# Shaping a nanobody against MntR

The site on MntR, a bacterial transcriptional regulator, mixes exposed hydrophobic side chains with both acidic and basic ones. A binder must cover the former while negotiating charges of either sign. Nothing here is measured in a lab: structures and effects alike are computed.

Target sequence: MNYISPNLEDYLEIIDRLISNGKPATVSAIARMMGISRPSVTQMVAKMIEFELVEHVPYGDVRLTETGREIARKVAERHRLLAQFLRDILGVPPETADMEACELEHSIGADTTARLAAFVQFVGASDSPPEWLERFWKYLETSEMPEFCKECKRLREMENTDG

Starting nanobody: DVQLQESGGGLVQAGGSLRLSCAASGSFLDFFVVGWWRQAPGKEREFVARIISRRFTSLADSVKGRFTISIDSAENTLALQMNRLKPEDTAVYYCFAFSDTDYWGQGTQVTVSS

Computed backbone of the complex, before any changes:
Amino acid sequence: MNYISPNLEDYLEIIDRLISNGKPATVSAIARMMGISRPSVTQMVAKMIEFELVEHVPYGDVRLTETGREIARKVAERHRLLAQFLRDILGVPPETADMEACELEHSIGADTTARLAAFVQFVGASDSPPEWLERFWKYLETSEMPEFCKECKRLREMENTDG
Amino acid sequence: DVQLQESGGGLVQAGGSLRLSCAASGSFLDFFVVGWWRQAPGKEREFVARIISRRFTSLADSVKGRFTISIDSAENTLALQMNRLKPEDTAVYYCFAFSDTDYWGQGTQVTVSS
Repeated sequence: MNYISPNLEDYLEIIDRLISNGKPATVSAIARMMGISRPSVTQMVAKMIEFELVEHVPYGDVRLTETGREIARKVAERHRLLAQFLRDILGVPPETADMEACELEHSIGADTTARLAAFVQFVGASDSPPEWLERFWKYLETSEMPEFCKECKRLREMENTDG
Repeated sequence: DVQLQESGGGLVQAGGSLRLSCAASGSFLDFFVVGWWRQAPGKEREFVARIISRRFTSLADSVKGRFTISIDSAENTLALQMNRLKPEDTAVYYCFAFSDTDYWGQGTQVTVSS
């Protein structure tokens, strides 16, 4: 049971998703997509209008202002990158990764988010996963820490004198 | 229940600077909107500056280029740096925060003399 109500960023992302898919962003549609009551949606829409993030259009629809769209697109990008990190780096199952990315994006700071985004983009720049990542996936599967360089470890552990 | 407390107000000559701070009983990073509003004598409260989603900053046209809003995570304070102050900036300045409801501070007086 989730006792935490969706936040303003979640609403903006949902509104942007509806509009991008060619659907009207009505109170009913938002409520349905978020799994919450229509009165809760109405209250948050009123706050978003007050903050100049959305506007009413005729017949009960809302649309994003320029600022609202900018925020919605940044939130969607952050969600996508966090979900990608969880899924493609950590190996979290896709459904869980999407759900937990939503939770993470509201809990971590902007600088940390930017660093995570950069890391995901850096790792994904190659067509194939780095060797260290494949070894990490093996570690997750087996719980055995791989030996990265036995010869290097041996050389560093050798002493020139027998003490 | 969140409590907001402003500080840093006072009397300053035109052209001078002041830095307002707002402390909260909870973390400012937990609010979706934080900001500053002001109310001059005989006028309605008006928007000055806000940060949405920890990074989307907006300022009123009358203060752009002169005021800067920021969150100091280490001190857990919301700051308003006010430069090149004018007599028309004289007002009570209120700290504001929103997550599930509105939270307002008690206000701090800023007076800019000629």

Numbering runs sequentially along each chain and follows no antibody scheme. All mutations are in the nanobody.

At the start, the binder's Val33 (CDR1), Phe96 and Phe98 (CDR3) gather around the target's Phe51. The binder's Phe32 rests against the target's Asn7 and Leu8, and its Phe56 (CDR2) lies along the helix bearing Glu70, Ile71 and Lys74.

## Ser53 and Ser58 to lysine

Carrying lysine in place of both Ser53 and Ser58 in CDR2, the binder is predicted to attach more firmly. Lys53 turns a hydrogen bond with the target's Glu9 into a salt bridge, though it nears the target's positive Arg78. Position 58, previously without a steady partner, now pairs with the target's Glu52. The pose also shifts, bringing the binder's Phe32 against the target's Ile71. Either bridge or the repacking could account for the gain. This candidate becomes the current lead.

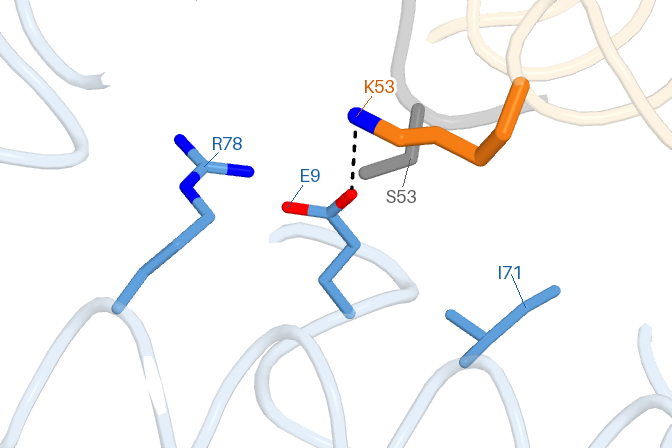
Lysine in place of Ser53, with the old side chain gray, the new one orange, and the target's Glu9, Ile71 and Arg78 blue. Dashes in these pictures mark polar contacts in a single prediction; the discussion ignores those that don't recur across predictions.

## Phe32 to leucine, Lys58 to glycine

Leucine in place of Phe32, with glycine in place of Lys58, yields a far looser predicted binder with no reliable pose. In the current lead, Phe32 spans the target's Leu8, Glu9, Leu53 and Ile71. Leucine probably covers less of that patch, while glycine cannot bridge to Glu52.

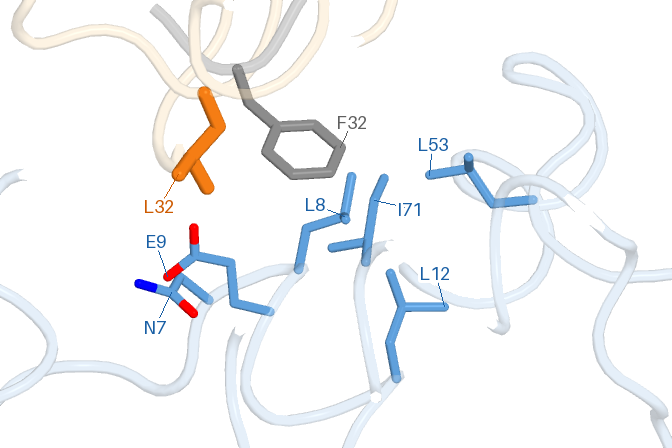
Leucine in place of Phe32, near the target's Leu8, Glu9, Leu53 and Ile71.

## Val33 to phenylalanine, Ile52 to leucine

Phenylalanine in place of Val33 and leucine in place of Ile52 may render the binder much less potent, as no credible complex is predicted. The original residues touch the target's Phe51 and Leu53, respectively. Both replacements remain hydrophobic, which suggests a problem of size or shape.

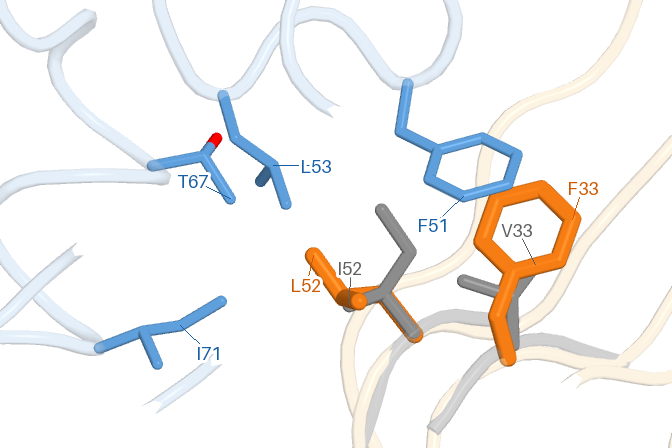
Phenylalanine and leucine in place of Val33 and Ile52, overlaid on the lead's pose near the target's Phe51 and Leu53.

## Phe32 to arginine, Arg54 to valine

If the binder takes arginine in place of Phe32 and valine in place of Arg54, its complex is expected to form far less readily, and its placement becomes uncertain. Arg54 has no steady contact to lose, so the likelier cause is a charge replacing the ring on a largely nonpolar patch.

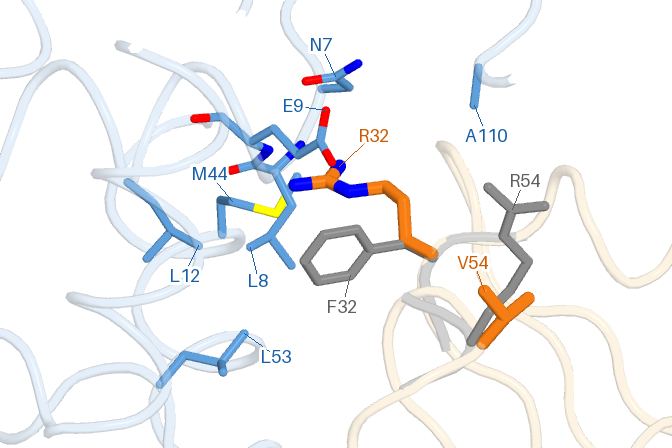
Arginine and valine in place of Phe32 and Arg54, overlaid on the lead's pose near the target's Leu8, Glu9 and Leu53.

## Ile52 to methionine, Phe98 to tyrosine

With methionine in place of Ile52 and tyrosine in place of Phe98, predicted attachment is much weaker and no dependable pose emerges. Methionine trades a compact branched side chain for a flexible one beside the target's Leu53. Tyrosine adds a hydroxyl to a ring that contacts the target's Leu8, Met44, Lys47 and Phe51. This candidate cannot separate the two effects.

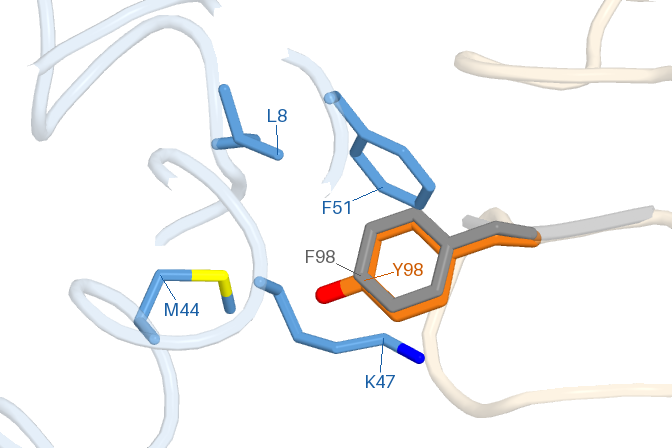
Tyrosine in place of Phe98, overlaid on the lead's pose near the target's Leu8, Met44, Lys47 and Phe51.

## Phe96 to leucine, Phe98 to histidine

Leucine in place of Phe96, with histidine in place of Phe98, gives a much looser computed binder that finds no settled position. Both original rings meet the target's Phe51, and an aliphatic chain plus a smaller, polar ring probably enclose it poorly.

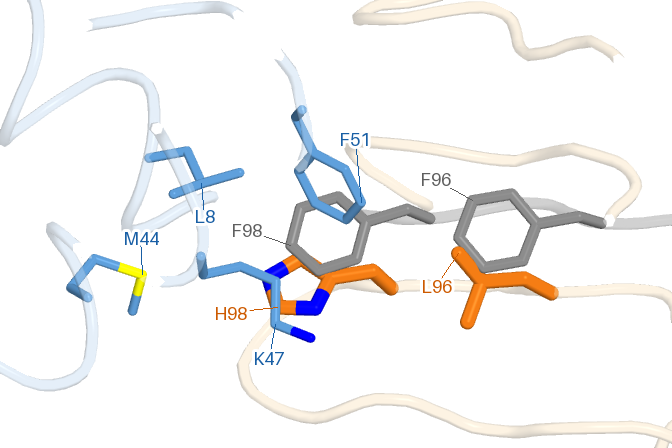
Leucine and histidine in place of Phe96 and Phe98, near the target's Met44, Lys47 and Phe51.

## Phe32 to leucine, Arg55 to tyrosine

Leucine in place of Phe32 and tyrosine in place of Arg55 are predicted to cut potency sharply, leaving the pose unresolved. Removing Arg55 should ease repulsion from the target's Lys74. Leu32 has now fared badly with two different partners, suggesting that the lost ring matters more.

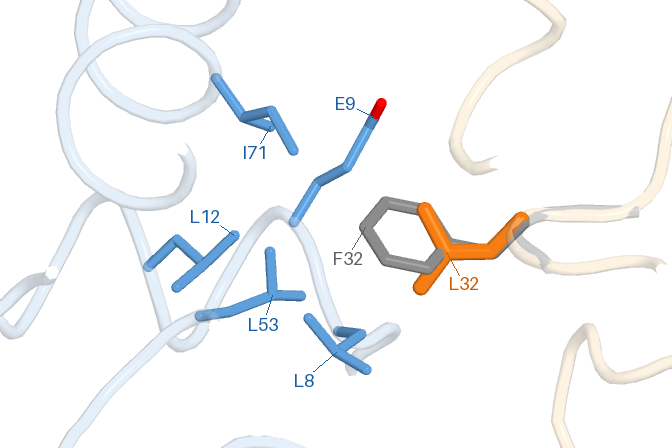
Leucine in place of Phe32, overlaid on the lead's pose near the target's Leu8, Leu53 and Ile71.

## Val33 to glutamate, Phe56 to leucine

Given glutamate in place of Val33 and leucine in place of Phe56, the modelled complex forms far less readily and has no trustworthy geometry. Glutamate would put a charge beside the target's Phe51, and leucine offers less surface to its Thr67, Glu70 and Ile71. Either could be costly.

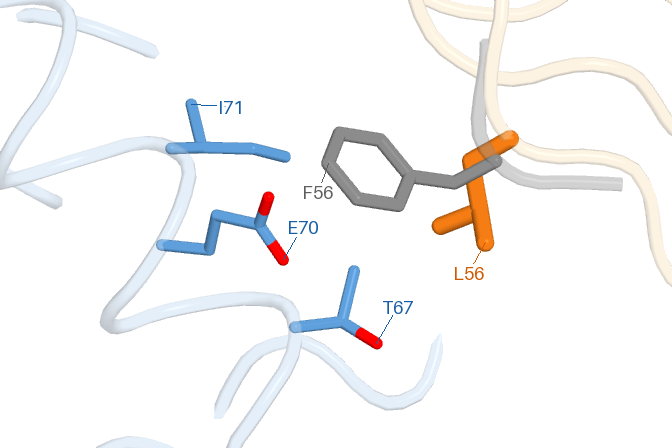
Leucine in place of Phe56, overlaid on the lead's pose near the target's Thr67, Glu70 and Ile71.

## Val33 to alanine, Phe56 to tyrosine

Carrying alanine in place of Val33 and tyrosine in place of Phe56, the binder is expected to hold more firmly. Both positions keep their partners, while the binder's Phe32, Arg50 and Ile52 gain packing against the target's Phe51. The smaller alanine may let these neighbors close in, although tyrosine, at a partly polar surface, could also contribute. This becomes the current lead.

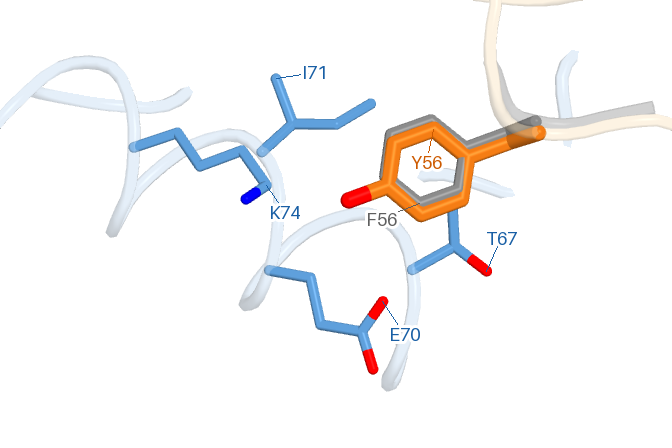
Tyrosine in place of Phe56, near the target's Thr67, Glu70, Ile71 and Lys74.

## Tyr56 to methionine, Phe98 to aspartate

Methionine in place of Tyr56, with aspartate in place of Phe98, yields a far weaker predicted binder without a convincing pose. Two contacting rings disappear together. Aspartate might attract the target's Lys47, but it is ill suited to covering Leu8, Met44 and Phe51.

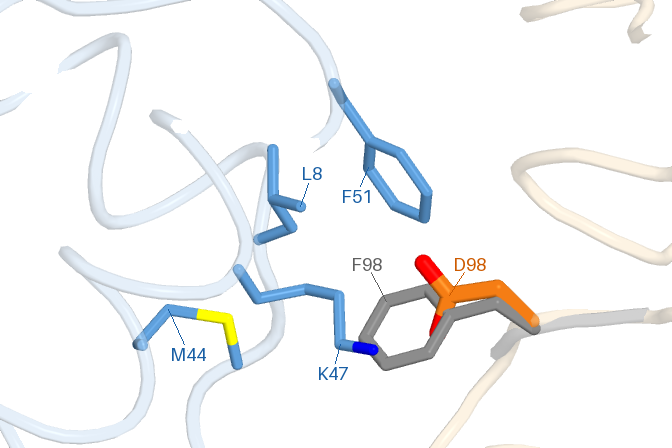
Aspartate in place of Phe98, overlaid on the lead's pose near the target's Leu8, Met44, Lys47 and Phe51.

## Ala33 to proline, Asp102 to valine

Proline in place of Ala33 and valine in place of Asp102 greatly lower the computed potency, and no stable placement is found. Proline may distort CDR1 beside the target's Phe51, while valine forfeits CDR3's salt bridge to the target's Lys47.

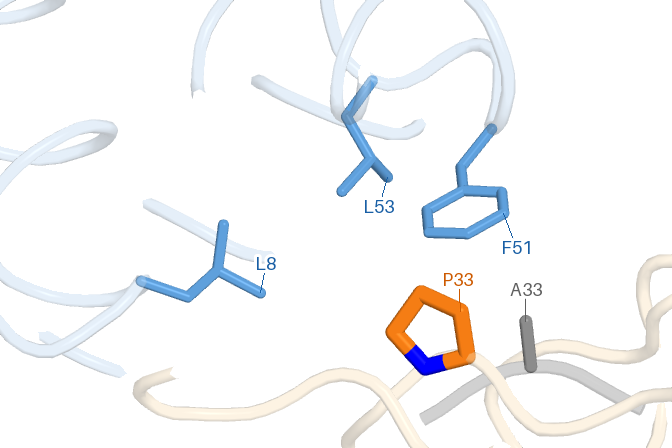
Proline in place of Ala33, near the target's Leu8, Phe51 and Leu53.

## Lys58 to aspartate, Phe98 to isoleucine

With aspartate in place of Lys58 and isoleucine in place of Phe98, the complex is predicted to form much less readily, with no clear binding mode. Aspartate would face the target's Glu52 with a like charge, and isoleucine probably lacks the ring's reach from Leu8 to Phe51.

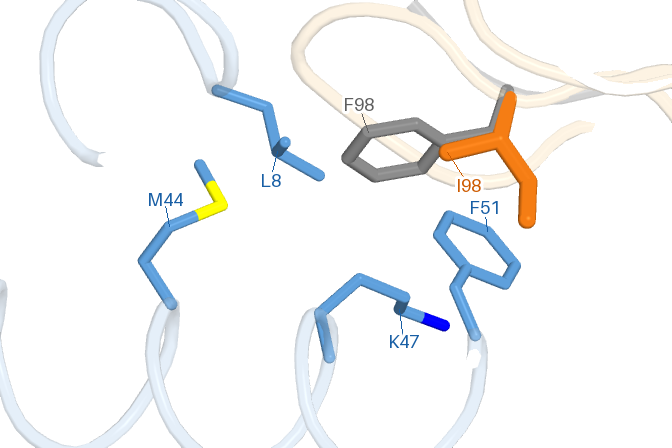
Isoleucine in place of Phe98, overlaid on the lead's pose near the target's Leu8, Met44, Lys47 and Phe51.

## Phe32 to glutamine, Phe98 to threonine

Bearing glutamine in place of Phe32 and threonine in place of Phe98, the binder is expected to attach far less firmly and cannot be placed with confidence. Both rings contact the target's Leu8 and Phe51, so polar replacements likely leave the hydrophobic center poorly covered.

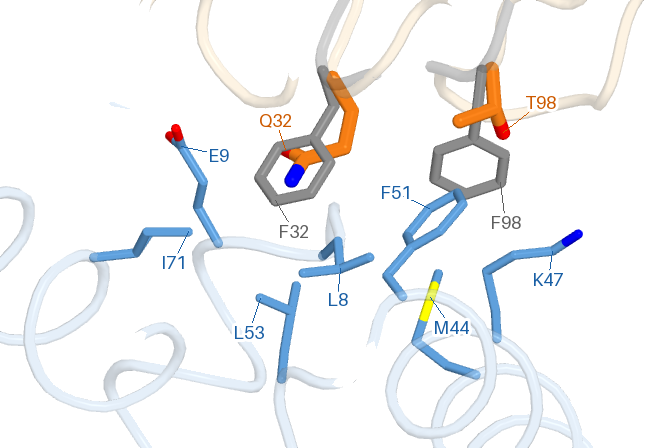
Glutamine and threonine in place of Phe32 and Phe98, overlaid on the lead's pose near the target's Leu8, Phe51 and Ile71.

## Phe96 to leucine, Phe98 to methionine

Leucine in place of Phe96, with methionine in place of Phe98, produces a much looser modelled binder that sits elsewhere. Both positions leave the target's Phe51: Met98 lies against its Glu151, Leu155 and Met158, while Leu96 only grazes Met158. Hydrophobicity alone seems insufficient to hold CDR3 at the original site.

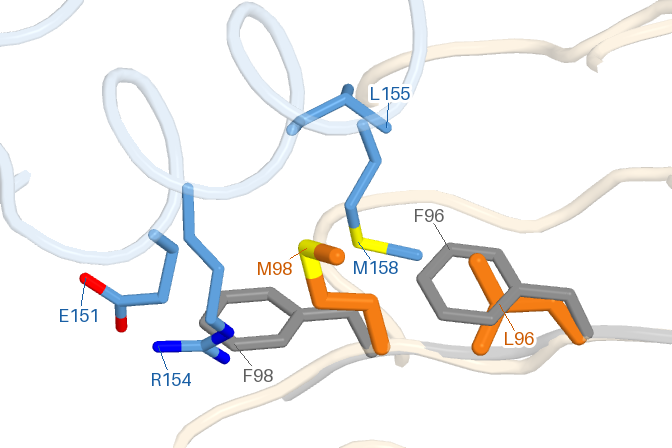
Leucine and methionine in place of Phe96 and Phe98, with the lead overlaid on the candidate's pose near the target's Glu151, Leu155 and Met158.

## Arg55 to glutamate, Phe98 to tyrosine

Glutamate in place of Arg55 and tyrosine in place of Phe98 render the binder more potent in prediction. Glu55 converts repulsion from the target's Lys74 into a salt bridge, and the binder's Tyr56 gains a hydrogen bond to that lysine. Tyr98 keeps the target's Leu8, Lys47 and Phe51 but loses Met44. The charge reversal is the more plausible driver, though it is not tested alone. Since Tyr98 is tolerated here, its earlier setback may reflect the binder's Met52 or the different background. Both mutations are kept.

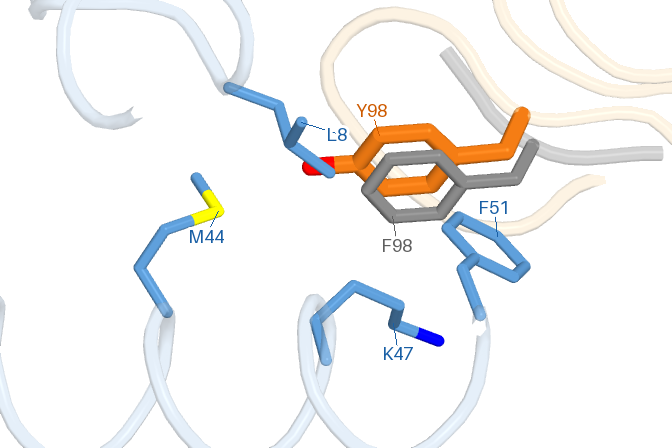
Tyrosine in place of Phe98, near the target's Leu8, Met44, Lys47 and Phe51.

## What MntR wants from a binder

That last candidate is the best overall, combining Ala33, Lys53, Glu55, Tyr56, Lys58 and Tyr98. Its predicted binding is far better than the starting nanobody's, with moderate confidence in the interface.

Final sequence: DVQLQESGGGLVQAGGSLRLSCAASGSFLDFFAVGWWRQAPGKEREFVARIIKREYTKLADSVKGRFTISIDSAENTLALQMNRLKPEDTAVYYCFAYSDTDYWGQGTQVTVSS

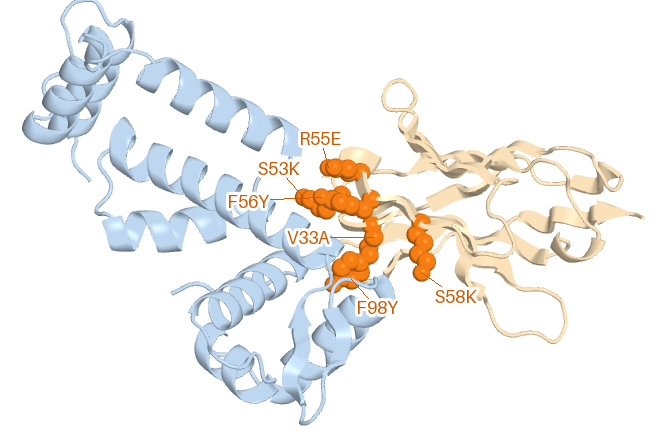
The final complex, with the target pale blue, the binder pale orange and side chains that differ from the start as orange spheres.

The predictions favor enclosing the target's Phe51 and Leu8 with aromatic rings at binder positions 32, 96 and 98, supported by a small residue at 33 and isoleucine at 52. Tyrosine suits binder position 56, where it covers the target's Ile71 and hydrogen-bonds to Glu70 and Lys74.

Around that center, they favor complementary charges: the binder's Lys53 against the target's Glu9, Arg50 and Lys58 against Glu52, Glu55 against Lys74, and Asp102 against Lys47.

They disfavor replacing the rings with aliphatic or small polar side chains, placing bulk, charge or proline at 33, and breaking the salt bridges. Because every candidate carries two mutations, these preferences for individual positions remain inferences.